Q: The target is a DUF5071 domain-containing protein from Flavobacterium columnare.

Target sequence: MNKSNLIPKNKEDVEFIKELELQSIEKVKEVIEELLEWMQDGNWPQASLIANYLKPHLNYFEKEIINVLNTNDDMWKYWIMKSLVLNSNEMPSKKILDKISQICYNPTQDEKESEVDIVAYEILNKYTSLPRSSKSEP

Starting minibinder: MRRLVIYVDPEDVEYVLEALERKLKLRRPGKVVRNPDVTAWYDEDENVVYVEAYSEEALSEERLERLAKFFERMVIGGEVYIEEV

Structure prediction before any mutation:
């Protein structure tokens, strides 16, 4: 299978999704990182299409998610959290939730200014059965 | 010294500058985005946004290449380069 047909060719290409949607997540492992790079701005039509494909498989690419959350790219972090993690119908893995909790309760100043900590709170509120009072504590 | 060159249609300039603010943690007074170590500005005569850094520590080659790839995806009708200054 030609893997280049599974990613957008350019900013005007939305036809890639027709081939991507036919693939199981295991067959697209090598392009997951590039698919996430197309999600750096949620206003791009490619970002929404890719999010819809990836979000049922969130935990399959937890390493790639964690790699994004470990960057200093708060715009990318914001959209990955908002479009994939918050909107996932699957419980995020412990590694993902631990990183989200770190952002929620110990955000950097830049993460606060970009509202990444707010999305982290929304994720924790959605997916944990125990209220996390440390957001409201000291 | 290396710099990022973003050829951009005028209607996309504000979007490009806003993205640079977020990506590089810069402040945007008008059409110039800067912190002490990195400056970005729009040249309306050439329809180009430039991004320059004072040092490799301020903006590494790896980060310049990631920014170039990001803006290649973002801009319509434009091209993105990294050049020596």
């Amino acid at each position: 299978m030609n893997k280049s047909n599974l990613i957008p060719k350019n900013k005007e290409d939305v036809e890639f999704i027709k081939e991507l949607e036919l693939q199981s997540i295991e067959k697209v492992k090598e392009v997951i990182e590039e698919l996430l790079e197309w999600m750096q701005d949620g206003n791009w039509p490619q970002a929404s299409l890719i999010a819809n494909y990836l979000k049922p498989h969130l935990n399959y690419f937890e390493k790639e998610i964690i790699n994004v959350l470990n960057t200093n790219d708060d715009m990318w972090k914001y959209w990955i959290m908002k479009s994939l993690v918050l909107n996932s119908n699957e419980m995020p893995s412990k590694k993902i939730l631990d990183k989200i909790s770190q952002i929620c309760y110990n955000p950097t100043q830049d993460e606060k200014e970009s509202e990444v900590d707010i999305v982290a709170y929304e994720i924790l509120n959605k997916y944990t059965s125990l209220p996390r009072s440390s957001k409201s504590e000291p | 010294m290396r710099r990022l060159v973003i050829y951009v249609d005028p209607e996309d300039v504000e979007y490009v500058l806003e993205a640079l603010e977020r990506k590089l943690k810069l402040r945007r007074p008008g059409k110039v985005v800067r912190n002490p170590d990195v400056t970005a500005w729009y040249d309306e005569d050439e329809n180009v946004v430039y991004v320059e850094a004072y040092s490799e520590e301020a903006l590494s080659e790896e980060r310049l290449e990631r920014l170039a790839k990001f803006f290649e995806r973002m801009v319509i009708g434009g091209e993105v380069y990294i050049e020596e200054v």

All structures and binding effects here come from computation rather than measurement.

Would the binder do better or worse with asparagine in place of Pro29 and tyrosine in place of Met74?

A: Far better, by prediction, and this becomes the working design. Position 29, on strand 2, makes no lasting contact either way. On helix 2, Met74 lies against the target's Trp44, while tyrosine also reaches its Lys11. The binder's Arg73 gains a backbone hydrogen bond to that lysine, though some packing on the target's Asp73 and Met75 is lost. The broad ring plausibly fills this patch better, but neither substitution is tested alone.

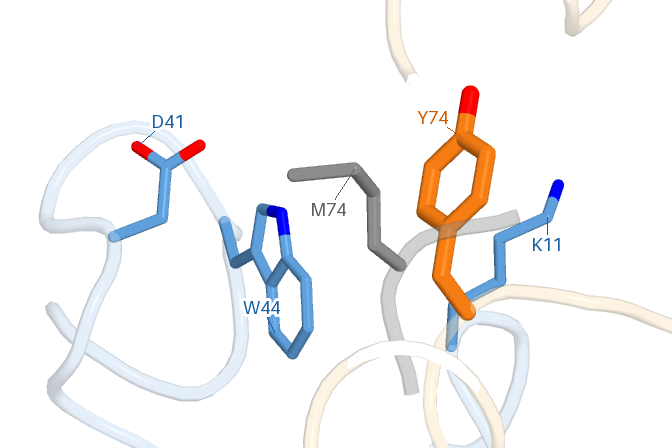
Tyrosine in place of Met74 near the target's Lys11, Asp41 and Trp44, with the old side chain gray, the new one orange and target residues blue. The close-ups each come from a single predicted structure, whose polar contacts are dashed; some don't hold up in repeat predictions, and the text doesn't count them.

Q: What is the verdict on serine in place of Glu72?

A: Favourable; predicted binding goes up, and the serine is kept. Neither residue at this helix 2 position holds on to the target, so contacts don't explain it. Shedding a negative charge may help near an acidic surface.

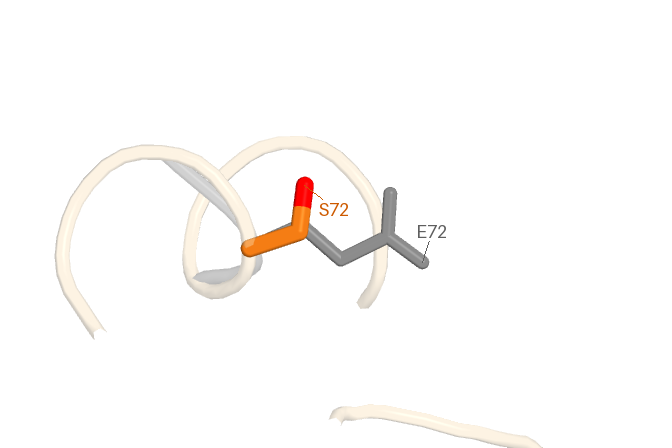
Serine in place of Glu72, with no target residue close enough to draw.

Q: Does lysine in place of Leu64 gain binding?

A: No, it is predicted to lose binding, so the working design stands. This helix 2 position has no stable contact before or after, leaving the cause unclear.

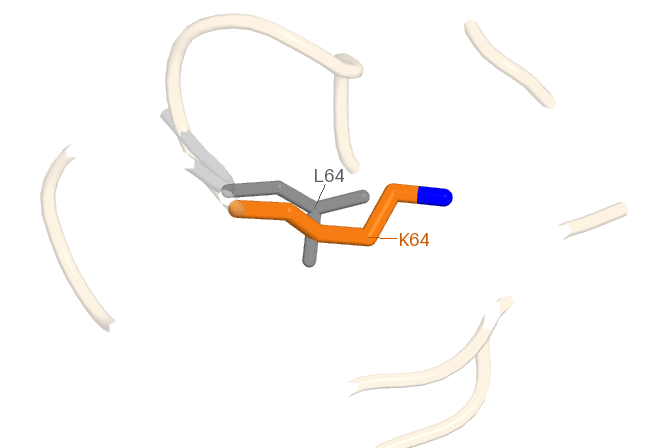
Lysine in place of Leu64, with no target residue close enough to draw.

Q: Good or bad: arginine in place of Lys23, with methionine in place of Arg63?

A: Very bad in the model, and both are dropped. Lys23, on helix 1, hydrogen-bonds to the target's Gln40, forms a salt bridge with its Asp73 and rests on its Met75. Arginine keeps only the bridge. On helix 2, methionine gives up Arg63's contact with the target's Asn72. The binder's Lys69 also loses its salt bridges and Phe70 leaves the target's Trp44, suggesting a wider shift.

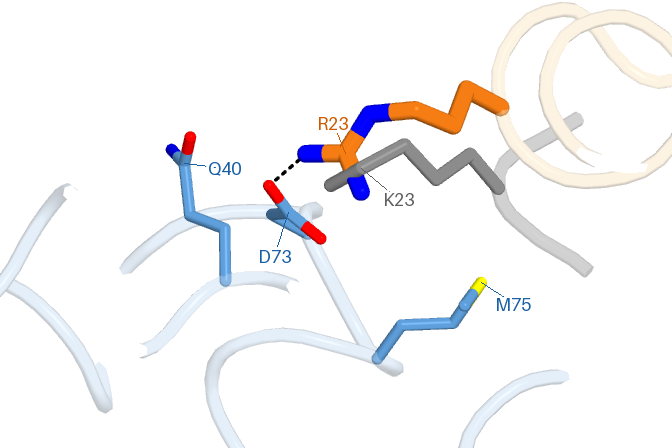
Arginine in place of Lys23 near the target's Gln40, Asp73 and Met75.

Q: Are histidine in place of Tyr15, lysine in place of Arg66, and glutamine in place of both Phe70 and Tyr74 a good idea?

A: A bad idea; predicted binding drops sharply, with no reliable pose, so none is kept. Tyr15 on helix 1 and Phe70 and Tyr74 on helix 2 all lie against the target's Trp44, while Arg66, also on helix 2, hydrogen-bonds to its Asn72. Smaller, more polar residues probably cover the tryptophan poorly.

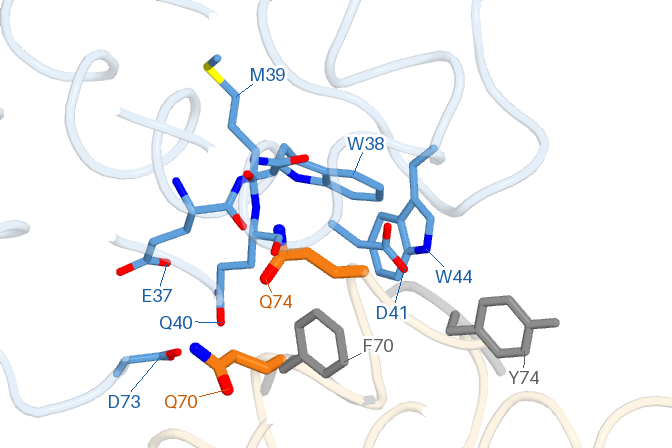
Glutamine in place of Phe70 and Tyr74, overlaid on the earlier pose near the target's Trp38, Gln40 and Trp44.

Q: What affinity change is expected from arginine in place of Lys23, Lys25 and Ile76, plus phenylalanine in place of Tyr74?

A: A large predicted decrease, and the set is discarded. In a loop, Arg25 extends Lys25's salt bridge with the target's Asp74 to its Asp110 and Glu113, and Phe74 still meets its Trp44. But Arg23 loses the packing on the target's Met75. Loop residue Ile76 lies along the target's Asn10, Lys11 and Glu12; arginine there pairs with the glutamate but brings like charge near the lysine. The added salt bridges apparently cannot offset the losses.

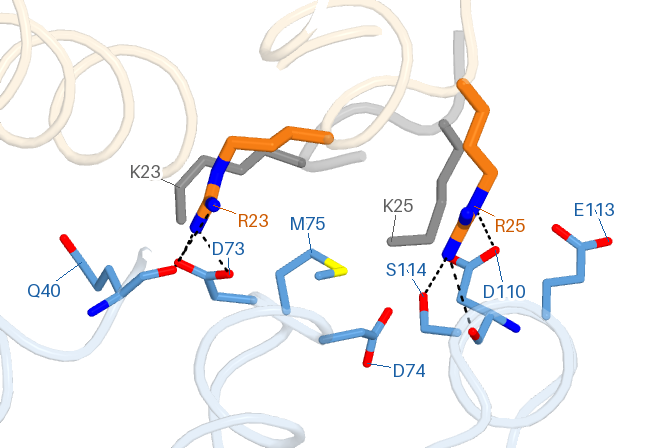
Arginine in place of Lys23 and Lys25 near the target's Gln40, Asp73, Asp74, Asp110 and Glu113.

Q: Is the next step, tyrosine in place of Arg63, better or worse than the working design?

A: Far worse, as modelled, so arginine stays. It touches the target's Asn72, whereas tyrosine finds no steady partner here. Losing that contact and a positive charge may matter, but hardly explains so large a drop.

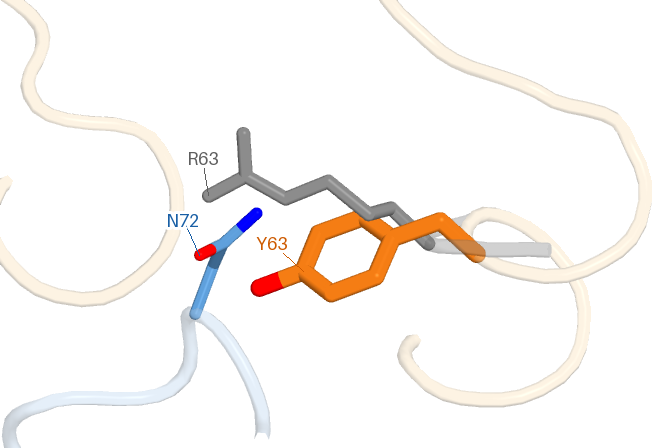
Tyrosine in place of Arg63 near the target's Asn72.

Q: What verdict would you give asparagine in place of Lys23?

A: Strongly unfavourable; predicted binding falls and no dependable pose emerges, so lysine stays. Short, neutral asparagine cannot form the salt bridge to the target's Asp73, and probably cannot span its Gln40 and Met75 either.

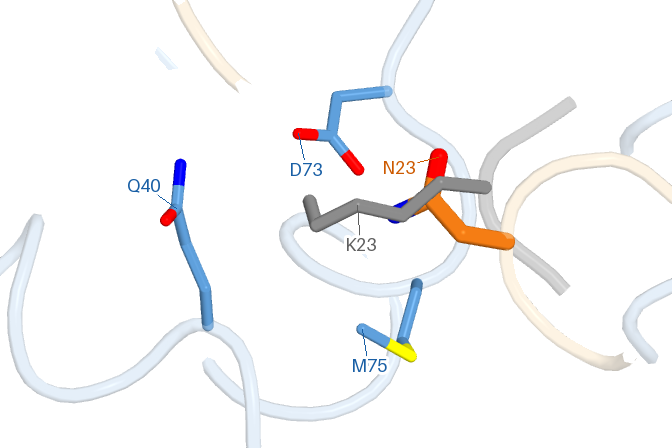
Asparagine in place of Lys23 near the target's Gln40, Asp73 and Met75.

Q: Do phenylalanine in place of Tyr15 and histidine in place of Ile76 gain binding?

A: No, the predicted loss is large, the pose is uncertain, and both are dropped. Phenylalanine lacks the hydroxyl with which Tyr15 hydrogen-bonds to the target's Asp41 and Trp44. Histidine may also fit the loop around the target's Lys11 less well than isoleucine does. Either could be responsible.

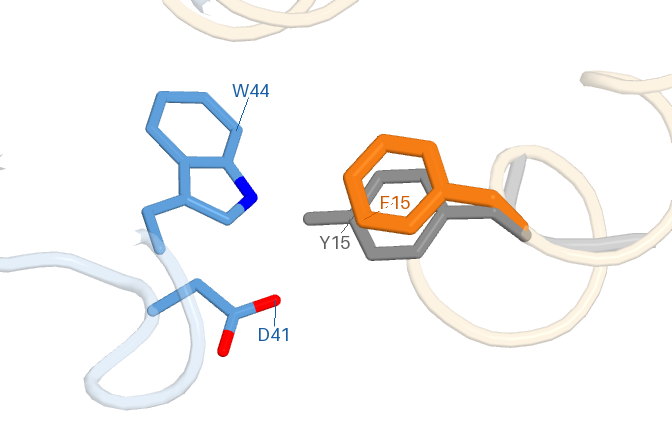
Phenylalanine in place of Tyr15, overlaid on the earlier pose near the target's Asp41 and Trp44.

Q: Good or bad for binding: tryptophan in place of Arg73?

A: Neither; predicted binding is about level, and arginine stays. On helix 2, Arg73 forms salt bridges with the target's Glu34 and Glu37 and lies across its Glu37, Trp38 and Trp44. Tryptophan loses the bridges but retains that packing and the backbone bond to the target's Lys11. Its large ring may compensate for the missing charge.

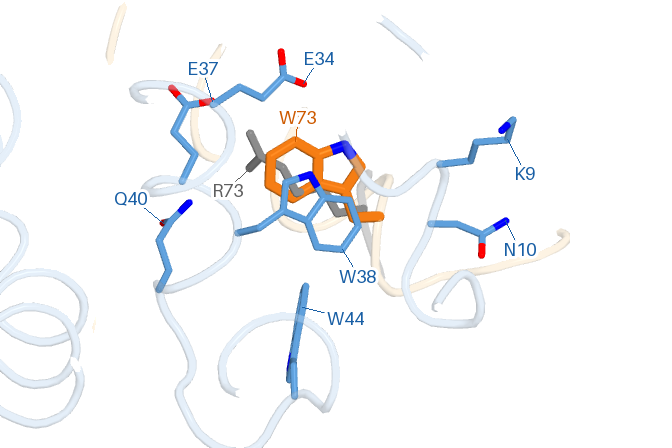
Tryptophan in place of Arg73 near the target's Glu34, Glu37, Trp38 and Trp44.

Q: Tyrosine in place of Phe70: good idea or bad?

A: Bad; computed binding drops steeply, so phenylalanine remains. Both rings sit against the target's Gln40 and Trp44, so the contacts don't explain it. Perhaps the hydroxyl is buried without a partner.

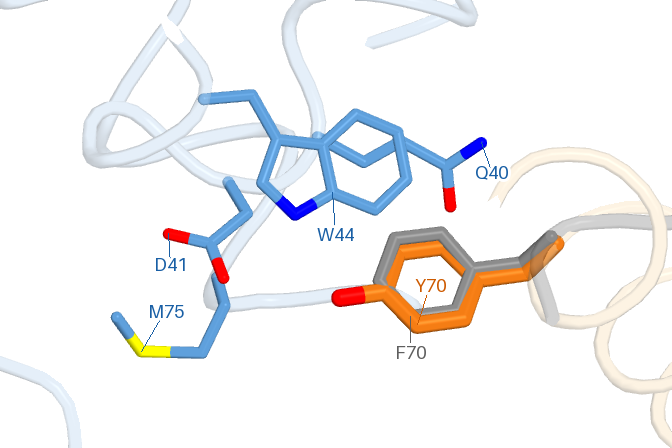
Tyrosine in place of Phe70 near the target's Gln40, Asp41, Trp44 and Met75.

Q: How should affinity change with isoleucine in place of Lys69 and arginine in place of Tyr74?

A: A large decrease is predicted, with no trustworthy pose, and neither is kept. Isoleucine cannot make the salt bridges that Lys69 sends from helix 2 to the target's Glu34 and Glu37. Arginine replaces a ring lying on the target's Trp44 and Lys11 with a charge the lysine may repel.

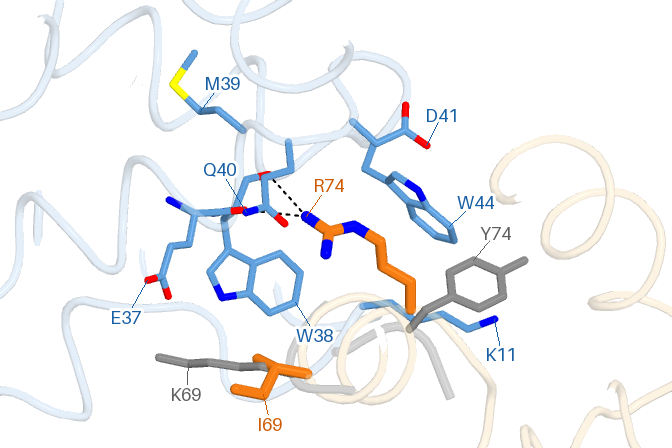
Arginine in place of Tyr74 and isoleucine in place of Lys69 near the target's Lys11, Glu37, Trp38 and Trp44.

Q: Better or worse with tryptophan in place of Tyr15 and serine in place of Phe70?

A: Far worse by prediction, without a settled pose, so both are rejected. Tryptophan is bulkier and lacks the hydroxyl that bonds to the target's Asp41, while serine probably leaves a gap beside its Gln40 and Trp44.

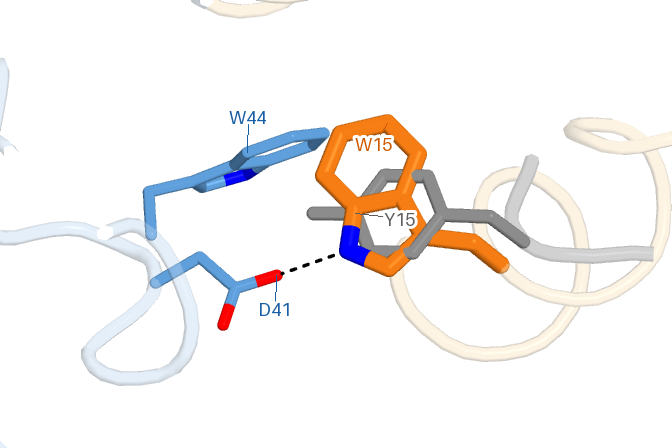
Tryptophan in place of Tyr15 near the target's Asp41 and Trp44.

Q: And the verdict on valine in place of Ala19, leucine in place of Arg22, tyrosine in place of Arg63 and lysine in place of Leu64?

A: Favourable; predicted binding rises, and all four enter the working design. On helix 1, Val19 reaches the target's Met75, which alanine does not, and Leu22 takes over arginine's contact with it. Nonpolar side chains plausibly suit that methionine. Tyr63 trades the contact with the target's Asn72 for a hydrogen bond to its Asp73, which Lys23 now also leans on. Lys64 still has no partner. The substitutions at 63 and 64 each fare poorly alone, so either the helix 1 pair outweighs them or their effects depend on context.

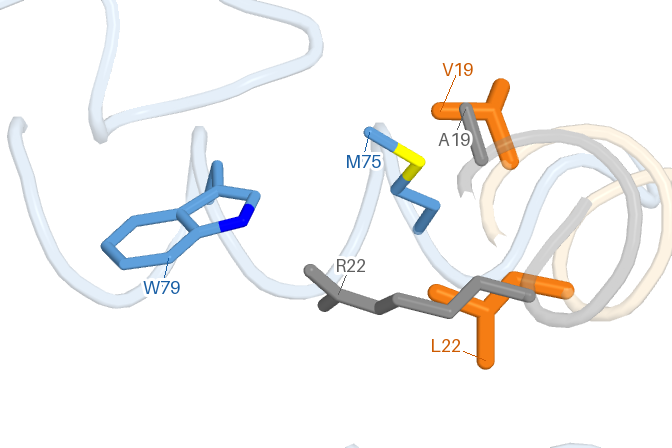
Leucine in place of Arg22 and valine in place of Ala19 near the target's Met75 and Trp79.

Q: Is there a gain from arginine in place of Lys23, serine in place of Tyr63, leucine in place of Arg73 and lysine in place of Tyr74?

A: No, a heavy loss is predicted, with no convincing pose, and none carries forward. The step alters both Lys23 and Tyr63, which hold the target's Asp73, and removes Arg73's salt bridges and Tyr74's ring from around its Trp44. The blame cannot be divided.

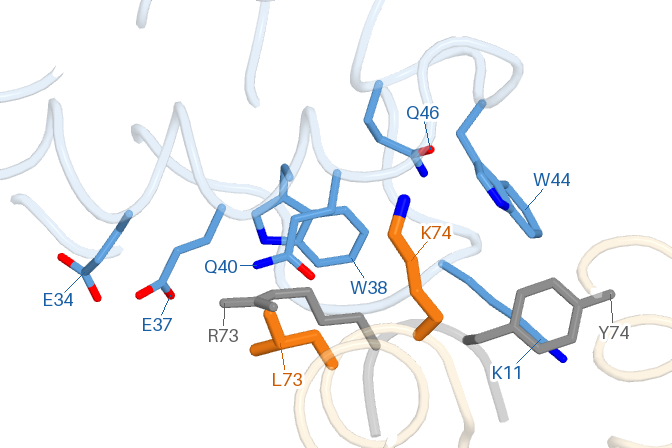
Leucine in place of Arg73 and lysine in place of Tyr74 near the target's Lys11, Glu34, Glu37, Trp38 and Trp44.

Q: Good or bad: valine in place of both Tyr15 and Leu22?

A: Very bad in the prediction; the pose is unresolved and both are dropped. Valine cannot supply Tyr15's hydrogen bonds to the target's Asp41 and Trp44, and at 22 it may fall short of the target's Met75.

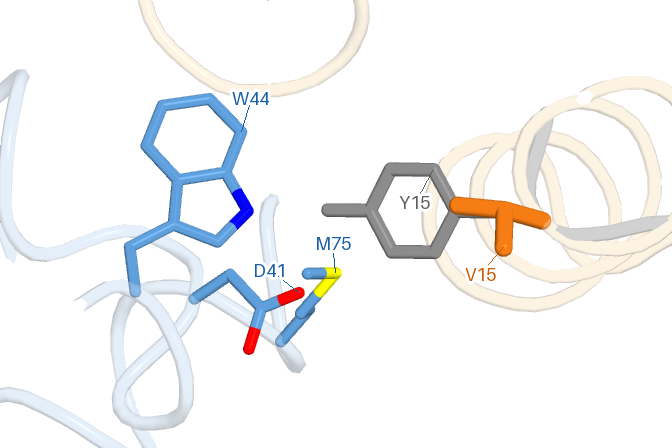
Valine in place of Tyr15, overlaid on the earlier pose near the target's Asp41, Trp44 and Met75.

Q: Are methionine in place of Tyr15 and isoleucine in place of Val19 a good idea?

A: No; modelled binding plunges, with no reliable pose, so the working design holds. Methionine offers the target's Asp41 and Trp44 neither ring nor hydroxyl. Isoleucine might crowd its Met75, but that effect isn't isolated.

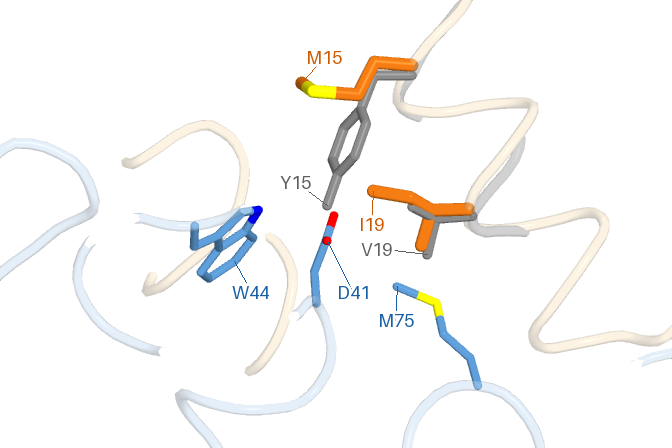
Methionine in place of Tyr15 and isoleucine in place of Val19, overlaid on the earlier pose near the target's Asp41, Trp44 and Met75.

Q: What affinity change comes with proline in place of Tyr15 and lysine in place of Arg73?

A: A large predicted decrease, with the pose uncertain, and neither is adopted. Proline removes Tyr15's hydrogen bonds and may distort helix 1. Lysine keeps the charge at 73 but offers less flat surface to the target's Trp38 and Trp44.

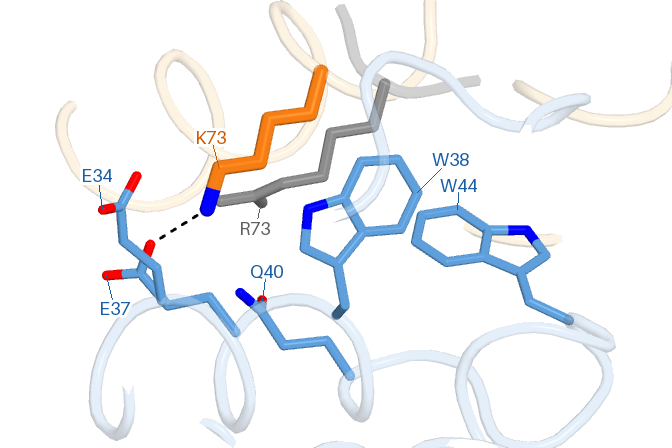
Lysine in place of Arg73 near the target's Glu34, Glu37, Trp38 and Trp44.

Q: Better or worse with glutamine in place of Lys25 and proline in place of Tyr63?

A: Far worse, as computed, with no dependable pose, so both are discarded. Glutamine cannot keep the salt bridge to the target's Asp74, while proline forfeits the hydrogen bond to its Asp73 and may disturb helix 2.

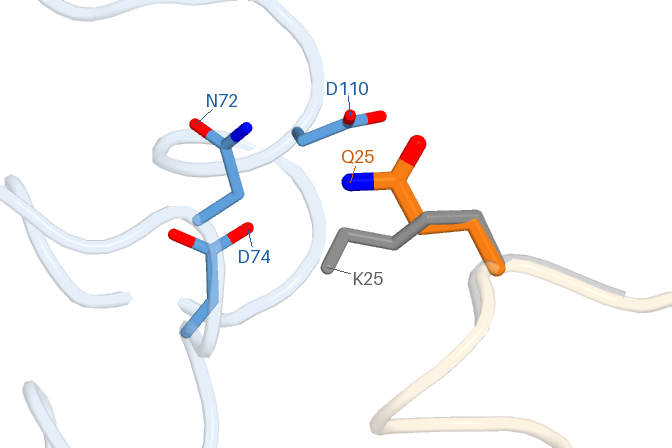
Glutamine in place of Lys25, overlaid on the earlier pose near the target's Asn72, Asp74 and Asp110.

Q: Which design comes out best?

A: The one carrying Val19, Leu22, Asn29, Tyr63, Lys64, Ser72 and Tyr74. It is predicted to bind far better than the start, with a confidently modelled interface.

Its sequence: MRRLVIYVDPEDVEYVLEVLELKLKLRRNGKVVRNPDVTAWYDEDENVVYVEAYSEEALSEEYKERLAKFFSRYVIGGEVYIEEV

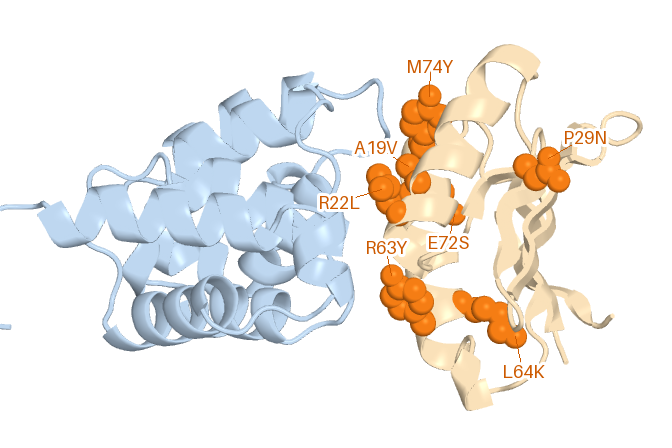
The final complex, with the target pale blue, the binder pale orange and side chains that differ from the start as orange spheres.

Q: What does this target want from a binder?

A: The predictions favor rings around the target's Trp44: Tyr15, which also hydrogen-bonds to the target's Asp41, along with Phe70 and Tyr74. Position 73 suits a large, flat-ended side chain, either arginine or tryptophan. The best design sets nonpolar Val19 and Leu22 against the target's Met75, Ile76 against its Lys11, and Tyr63 beside its Asp73. Lysines meet the acidic patches: Lys23 at the target's Asp73, Lys25 at its Asp74, and Lys69 at its Glu34 and Glu37.

The predictions disfavor asparagine at 23 and tyrosine at 70, each costly on its own. Every variant that replaces Tyr15, puts arginine at 23 or places a positive charge at 74 also fares badly, though always alongside other substitutions. Extra salt bridges appear to be no substitute for a close fit.